Q: The target is magnesium-dependent phosphatase-1 from Tetranychidae: MKLTSLLRAAGKPRLAMIDLDFTLWPWGVDKFKMVPPYFKKDDGVYDSKGVKMEPFPEAEKALRLIKEHGIDLAAVSRSYYYHGGPVLLFYYGWSELFAHQEVFPARKTHHVTKLHEATGIPYSEMLLFDDEKRNIDDLSPLGVHCVEVNPNQGLTLNLVKKALESFGQLSGDQQQRAKIAG

The starting binder is a nanobody, numbered sequentially along its chain: QVQLQESGGGLVQAGDSLRLSCAASGRTISDYDMGWFRQAPGKEREFVAASFDVDLYADSVKGRFTISRNNAKNTVYLQMNSLKPEDTAVYYCVAQAKSRSFNIYRSSAYDYWGQGTQVTVSS

In silico complex, binder last:
């Protein structure tokens, strides 16, 4: 029996990939529920019809919590409206939080492959937050640690804390098994 | 491949206005997201303004600077009003093809750069 048959990532992920629509905000930019172009006023962000565009209430704090752990952020989106996400990230003051933005209409295996090739980070050291099961089903077999986001709540502090604890527990088991196998 | 040439920089006093121009050649600017970055001595390049499907501005220049285009002249402008000494920098015209998304804030996301034009604002 191989004690090392379960390969697991070290202590914390090196990259957290963050879905945008229904993860950071409660709409799809390419569904045009919020009508582009978007614009920023002193009291918030608005669509062209004057509807206020508010992200999920814990989204910013959750992103900053990930960054506080020394984990790089990547925005990953399949949106056909490729300006929408980047403009919203800019208006909310979140562009500088993201080391990478990969927004183009393809299966997210393409986004993750680009990030792997650009950074050299192994898939097993990547964390995904995504509200769509199809993306989780595509990326989990690659060894990405995937976390399903509730599209009615978005990214929350509690979800991030649980994901990092779960990742750390797997890494702790890896370190313990390496010592025993030695 | 688009080529970019800035002009209109110079020495001005605080409170003055200045208009930068960016003449593009090789390609039409209508196919590009256009913008401006600046670099003060000893600092990294920083975002100033972008002309996407909306006009975007850094907080430090919002309300004072205006980006605009003239597609017929294949030229992008940066109108700079109420200039301050802290606006002193080399200003770069930048472009990225509209066919892909990118981080608006990061200088590394833009493929095409002009040579830069110096703006110096004295008190």
């Amino acid at each position: 029996m191989k004690l090392t048959s379960l390969l697991r990532a070290a202590g914390k992920p090196r990259l957290a990939m963050i879905d945008l629509d229904f993860t950071l905000w409660p709409w799809g930019v390419d569904k045009f529920k919020m009508v582009p172009p978007y614009f920023k006023k002193d009291d918030g962000v608005y669509d062209s019809k004057g509807v206020k565009m508010e992200p999920f209430p814990e989204a910013e704090k959750a992103l900053r919590l990930i960054k506080e752990h020394g984990i790089d952020l990547a925005a990953v989106s399949r949106s056909y409206y490729y300006h929408g996400g980047p403009v919203l990230l800019f208006y909310y003051g979140w562009s500088e939080l993201f080391a990478h933005q990969e927004v183009f209409p393809a299966r997210k295996t393409h986004h993750v492959t680009k990030l792997h090739e650009a950074t050299g980070i192994p898939y097993s050291e990547m964390l995904l937050f995504d509200d769509e099961k199809r993306n989780i089903d595509d990326l989990s077999p690659l060894g990405v640690h995937c976390v399903e986001v509730n599209p009615n709540q978005g990214l929350t502090l509690n979800l991030v804390k649980k994901a990092l604890e779960s990742f750390g527990q797997l890494s702790g088991d890896q370190q313990q098994r390496a010592k025993i196998a030695g | 491949q688009v080529q970019l040439q800035e002009s209109g920089g110079g020495l001005v006093q605080a409170g003055d206005s200045l208009r930068l121009s960016c003449a593009a050649s090789g390609r039409t600017i209508s196919d590009y997201d256009m913008g401006w970055f600046r670099q003060a001595p000893g600092k990294e390049r920083e975002f100033v303004a972008a002309s996407f499907d909306v006009d975007l501005y850094a907080d430090s220049v919002k309300g004072r600077f205006t980006i605009s285009r003239n597609n017929a002249k294949n030229t992008v402008y940066l109108q700079m009003n109420s200039l301050k000494p802290e606006d002193t920098a080399v200003y770069y015209c930048v472009a990225q093809a509209k066919s892909r998304s990118f981080n608006i804030y990061r200088s590394s996301a833009y493929d095409y750069w002009g040579q830069g034009t110096q703006v110096t604002v004295s008190s």

A: Every structure and outcome here is a computational prediction, not a measurement.

Q: Is the D33E+S99G+S101A mutant a better binder than the starting design?

A: Yes, it is predicted to be far better, and becomes the parent. In CDR1, E33 keeps aspartate's hydrogen bond and packing with target H83. In CDR3, G99 takes over from K98 in making a backbone hydrogen bond to target Y82. A101 gives up serine's contacts with Y82, keeps target V103 and adds target P86. Smaller side chains may let the loop settle closer, but no substitution can be credited alone.

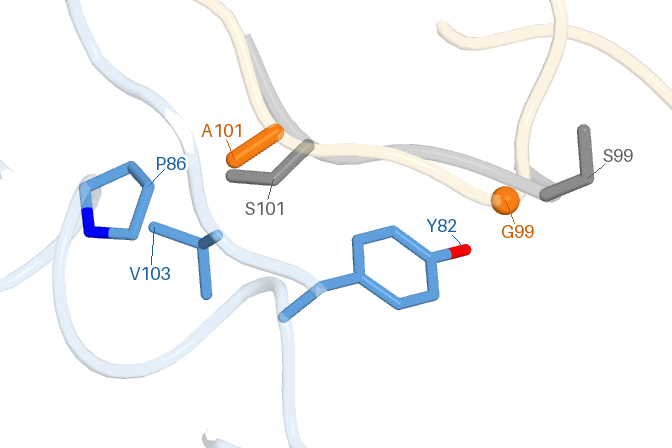
S101A and S99G beside target Y82, P86 and V103, with old side chains gray, new ones orange and target residues blue. Dashes in these pictures mark polar contacts in a single prediction; only those that persist from model to model count as bonds in the text.

Q: After D53Q+V54F+Y105W, does the binder attach better?

A: No, it is predicted to attach far less well, with no reliable binding pose. In the parent's CDR2, D53 hydrogen-bonds to target Y81 and V54 rests on target P37, while Y105 in CDR3 lies against target S95. All three replacements are larger, so crowding is plausible.

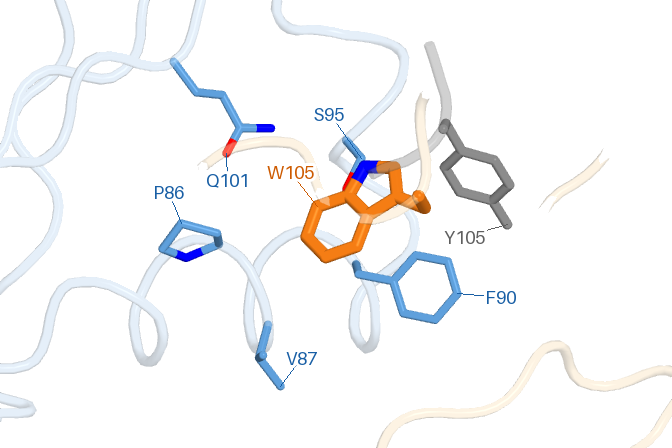
Y105W with target P86, V87, F90, S95 and Q101.

Q: What is the verdict on E33D+D53Y+Y105F: tighter, looser or the same?

A: Much looser in the prediction, and the binder cannot be placed with confidence. Aspartate at 33 already suited target H83 in the starting design. Suspicion therefore falls on replacing D53, the partner of target Y81, with a bulky ring, or on removing Y105's hydroxyl.

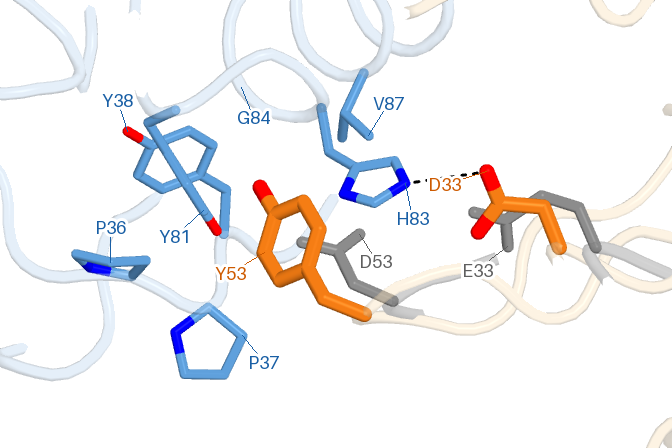
D53Y and E33D near target P37, Y81, H83 and V87.

Q: Does F52I+L56I+N103D make a better binder?

A: No, a far poorer one is predicted, without a trustworthy pose. In the parent, F52 packs on target H83 and V87, L56 on target F90 and Y91, and N103 hydrogen-bonds to the target backbone at S95 and F98. Isoleucine may fit those surfaces badly, and aspartate lacks asparagine's hydrogen-bond donor.

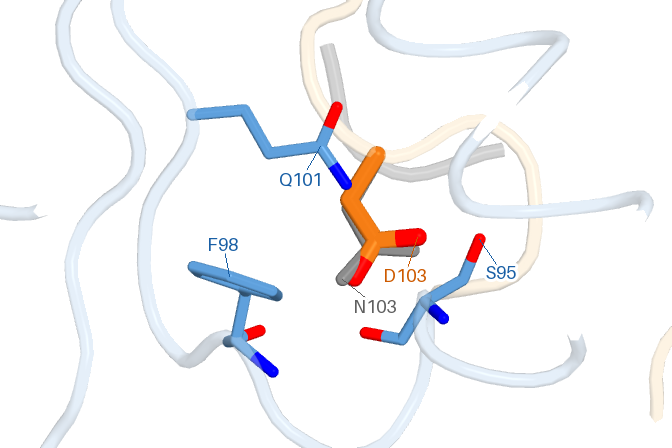
N103D, laid onto the parent's pose, with target S95, F98 and Q101.

Q: Does the binder attach better with L56G+Y57T?

A: No, predicted attachment is much weaker and the pose uncertain. Glycine removes the CDR2 side chain that covers target F90 and Y91. Y57 only grazes F90, so losing leucine is the likelier cause.

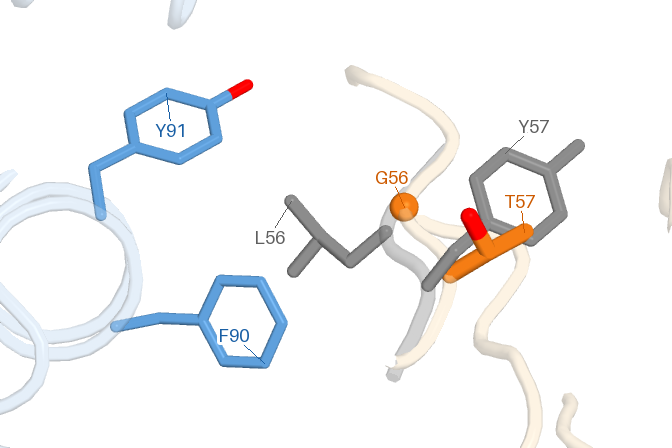
L56G and Y57T, laid onto the parent's pose, with target F90 and Y91.

Q: Is K98P tighter, looser or the same?

A: Tighter, by prediction, and it becomes the parent. In CDR3, K98 only brushes target Y82, and proline makes no lasting contact. The gains lie elsewhere: binder R100 forms a salt bridge with target E102 and packs on target F104, and binder D53 packs on target Y81. Proline restricts the backbone and may hold the loop in a useful shape.

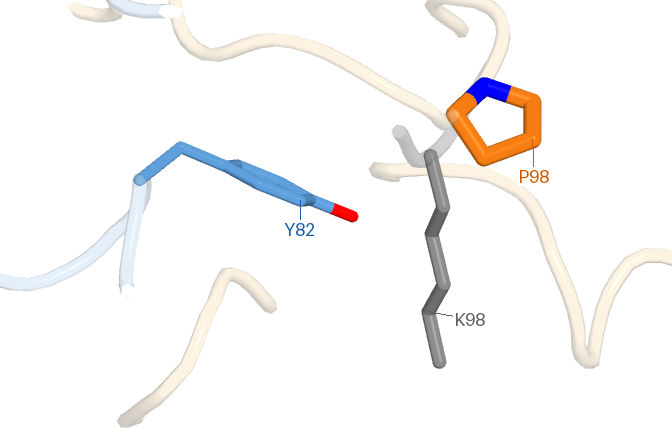
K98P beside target Y82.

Q: Is F52I+N103S+Y105F a better binder than this parent?

A: No, it is predicted to be much poorer, with no dependable pose. The parent's F52 covers target H83, P86 and V87, its N103 bonds to the target backbone, and its Y105 rests on target E96. Losing F52's flat ring or shortening N103 could each matter.

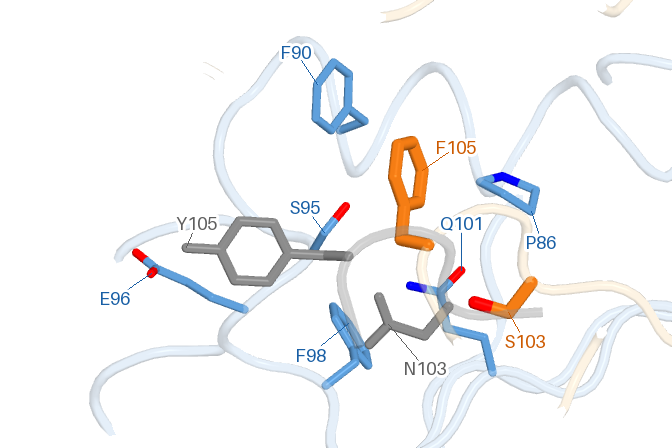
Y105F and N103S near target F90, S95, E96, F98 and Q101.

Q: Does Y105W+R106I improve attachment?

A: No, modelled attachment is far worse, and no convincing pose emerges. R106 in CDR3 hydrogen-bonds to the backbone of target F98 and packs on target A99. Isoleucine's side chain cannot make that bond, and tryptophan may be too large beside target E96.

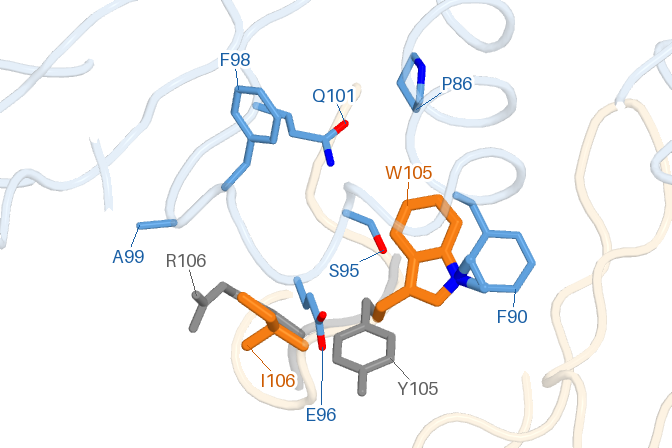
Y105W and R106I near target F90, E96, F98 and A99.

Q: What is the verdict on F102T+I104F?

A: Looser, according to the prediction, so the parent stays. Locally, CDR3 seems to gain: T102 packs on target P86 and V103 and bonds to the backbone of target Q101, where F102 made only glancing contact. Binder F104 adds target P86 to isoleucine's contact with F90. However, binder R100 loses target E102 and F104, and binder D53 comes off target H83, which may outweigh those gains.

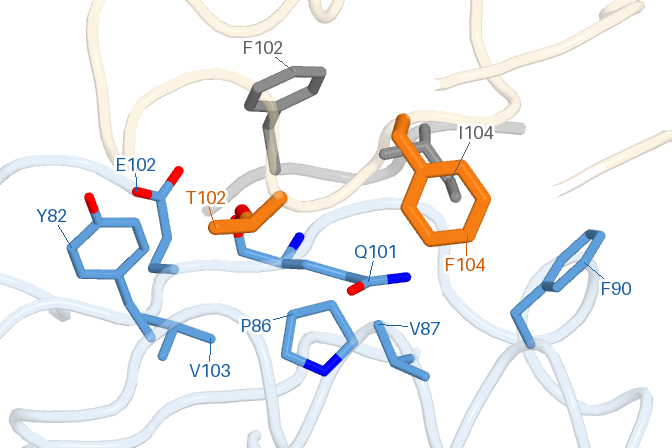
F102T and I104F near target P86, F90, Q101 and V103.

Q: Is the I104V+R106Q mutant a better binder?

A: No, it is expected to be far poorer, and its pose is unreliable. Both side chains shorten. Valine may fall short of target F90, and glutamine may not reach the target F98 backbone as arginine does.

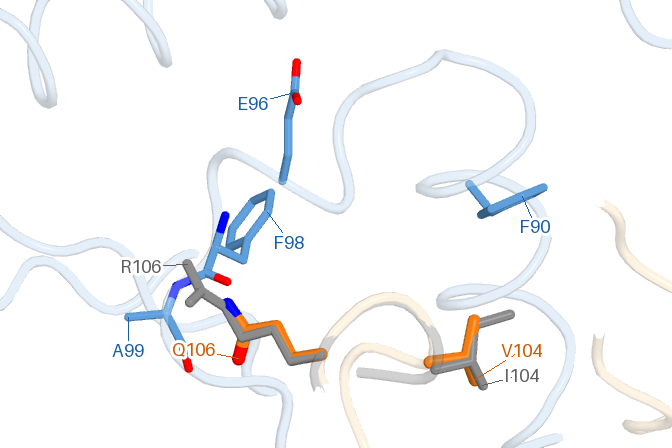
R106Q and I104V, laid onto the parent's pose, with target F90, E96, F98 and A99.

Q: After E33D+Y105S, does the binder attach better?

A: Yes, it is predicted to attach better, and becomes the parent. D33 holds target H83 just as glutamate does. S105 sits against target F90, whereas tyrosine lies on target E96. Binder I104 shifts from target F90 to P86, and binder V54 and L56 gain target F39 and V87, respectively. A small residue at 105 may let the loops reseat, though its effect is not isolated.

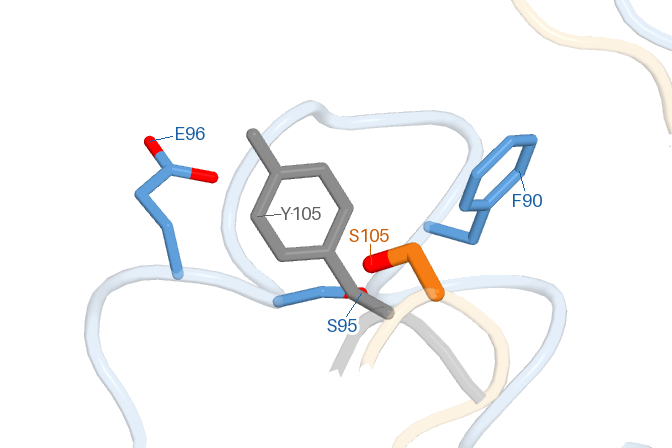
Y105S with target F90, S95 and E96.

Q: Is D33S+D53N+S105D tighter, looser or the same?

A: The prediction is much looser. S33 loses the hydrogen bond to target H83 and hardly reaches it. N53 still bonds to target Y81 but no longer packs on Y81 or H83. D105 stays against target F90, probably a poor neighbour for a charge. Weakening the hold on H83 from both positions may be especially costly.

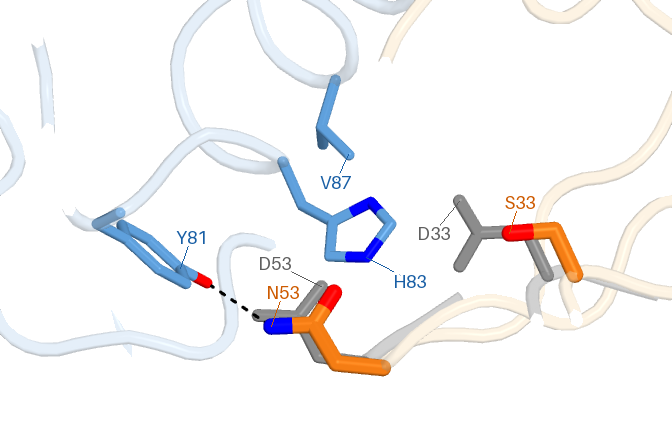
D53N and D33S with target Y81, H83 and V87.

Q: Does D33I+L56H+I104P give a better binder?

A: No, the predicted binder is far poorer and has no clear pose. Isoleucine cannot replace D33's hydrogen bond to target H83. Histidine brings polarity to where L56 meets target V87, F90 and Y91, and proline may distort the loop where I104 meets target P86 and V87.

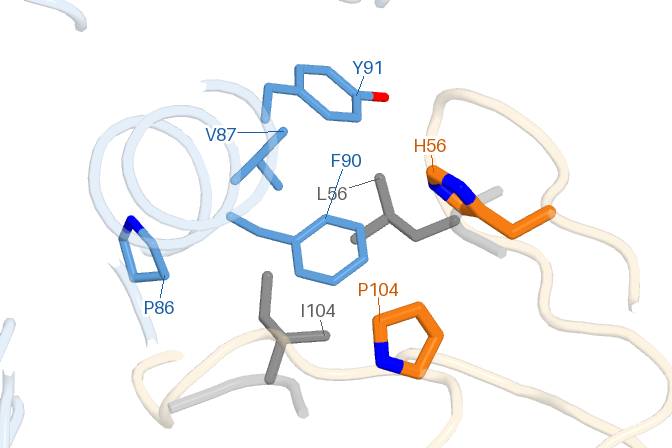
L56H and I104P with target P86, V87, F90 and Y91.

Q: Does F102T+I104F improve attachment on the current parent?

A: Yes, here it is predicted to attach better, and it is carried forward. Binder F104 keeps isoleucine's contacts with target P86 and V87 and adds F90, while T102, like F102, only skims the target. This time binder R100 loses no contact. The same pair does worse alongside E33 and Y105, so context matters: perhaps S105 leaves room for the new ring.

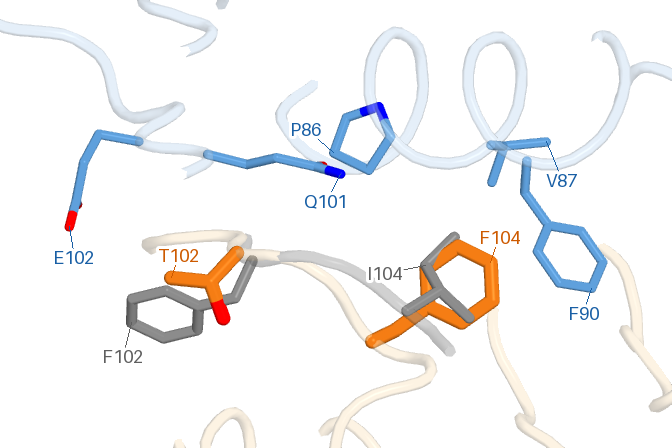
I104F and F102T with target P86, V87, F90, Q101 and E102.

Q: What is the verdict on P98A?

A: Looser, as modelled, so proline stays. Either residue only brushes target Y82. Binder T102, N103 and R106 gain hydrogen bonds, yet binder R100 loses its salt bridge with target E102 and its packing on target F104 and K114. Since lysine also does worse, proline probably helps by positioning R100.

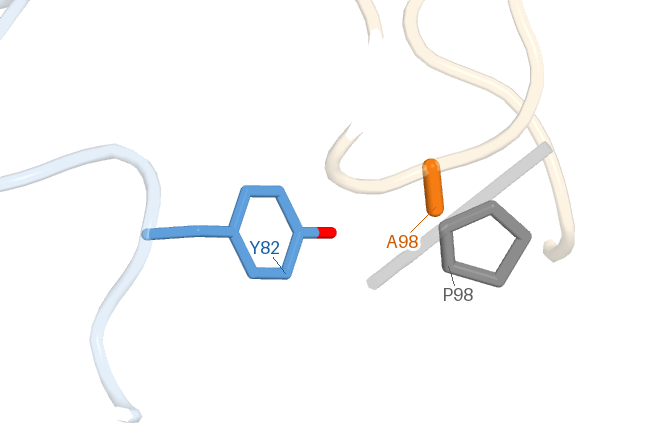
P98A beside target Y82.

Q: Is D33N+F104H a better binder than the parent?

A: No, it is predicted to be far poorer. N33 is almost the size of aspartate but loses the bond to target H83, suggesting that the charge matters. H104 just grazes target P86, where phenylalanine covers P86, V87 and F90. A smaller, polar ring seems ill suited to this hydrophobic patch.

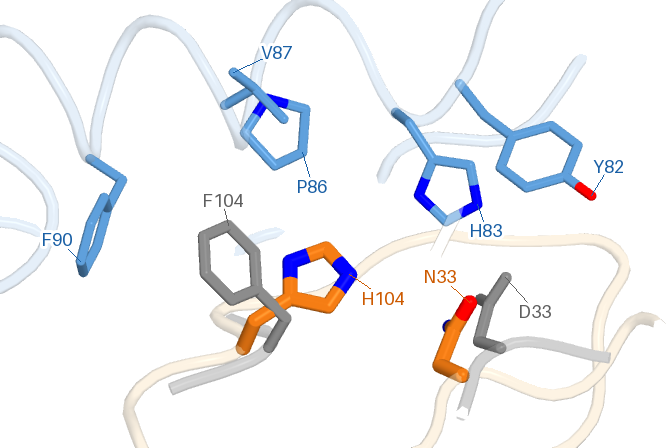
F104H and D33N near target H83, P86, V87 and F90.

Q: After D53F+D111S, does the binder attach better?

A: No, much weaker attachment is predicted. F53 packs on target Y81 and H83 but loses aspartate's hydrogen bond to Y81, and neighbouring F52 and V54 lose target V87 and F39, respectively. Neither residue at binder position 111 makes steady contact, so D53F is the likelier cause.

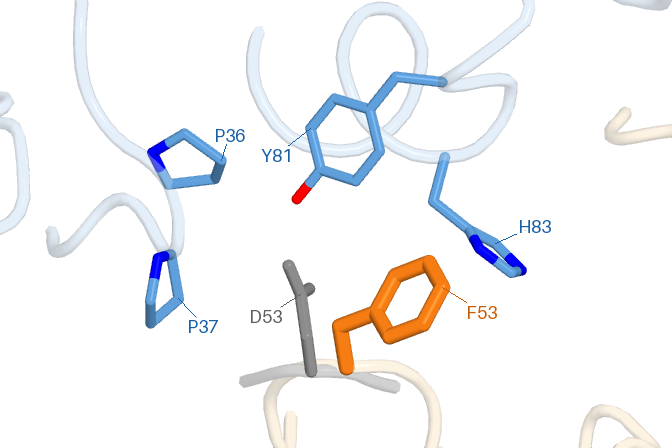
D53F with target P36, P37, Y81 and H83.

Q: Is F52W+D53W tighter, looser or the same?

A: Much looser, by prediction. W53 spreads over target P36, P37, Y38, H83, G84 and V87, but the bond to target Y81 is gone. W52 keeps target H83 and loses V87, as binder F104 also loses V87. Extra contact apparently cannot make up for the lost bond and disturbed packing.

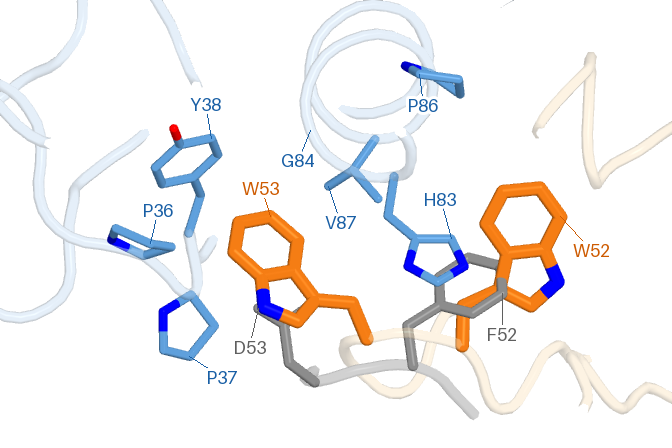
D53W and F52W near target P37, Y38, H83 and V87.

Q: Which design is best overall?

A: The one carrying K98P+S99G+S101A+F102T+I104F+Y105S, with position 33 back at aspartate. It has a confident modelled interface and is predicted to bind far better than the starting design.

Its sequence is: QVQLQESGGGLVQAGDSLRLSCAASGRTISDYDMGWFRQAPGKEREFVAASFDVDLYADSVKGRFTISRNNAKNTVYLQMNSLKPEDTAVYYCVAQAPGRATNFSRSSAYDYWGQGTQVTVSS

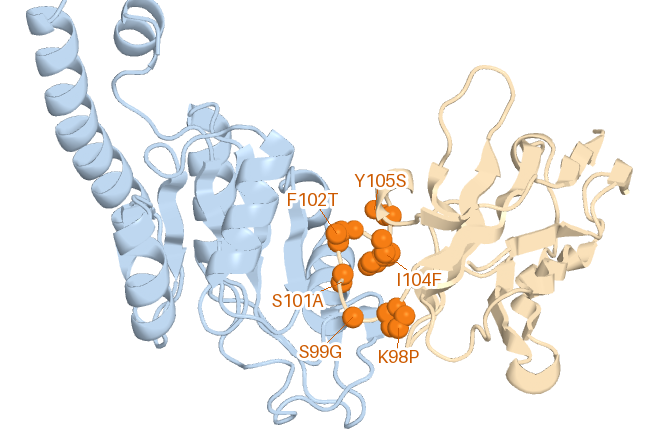
The final complex, with the target pale blue, the binder pale orange and side chains that differ from the start as orange spheres.

Q: What does this target want from a binder?

A: The predictions favor hydrophobic cover for the target's helical patch of P86, V87, F90 and Y91, supplied by binder F47, F52, L56 and F104. Beside it, they favor an acidic residue at binder position 33 for target H83, and aspartate at 53 for target Y81.

In CDR3, they favor proline at 98, apparently to set up R100's salt bridge with target E102, and small residues at 99, 101 and 105. Binder N103 lies against target Q101, and binder R106 pairs with target E96 and bonds to the backbone of F98 and A99.

They disfavor uncharged residues at binder positions 33 and 53, bulky rings at 53, polar or shortened side chains at 56 and 104, and replacing F52, N103 or R106. Only position 98 is varied alone, so the other preferences are inferred from combined substitutions.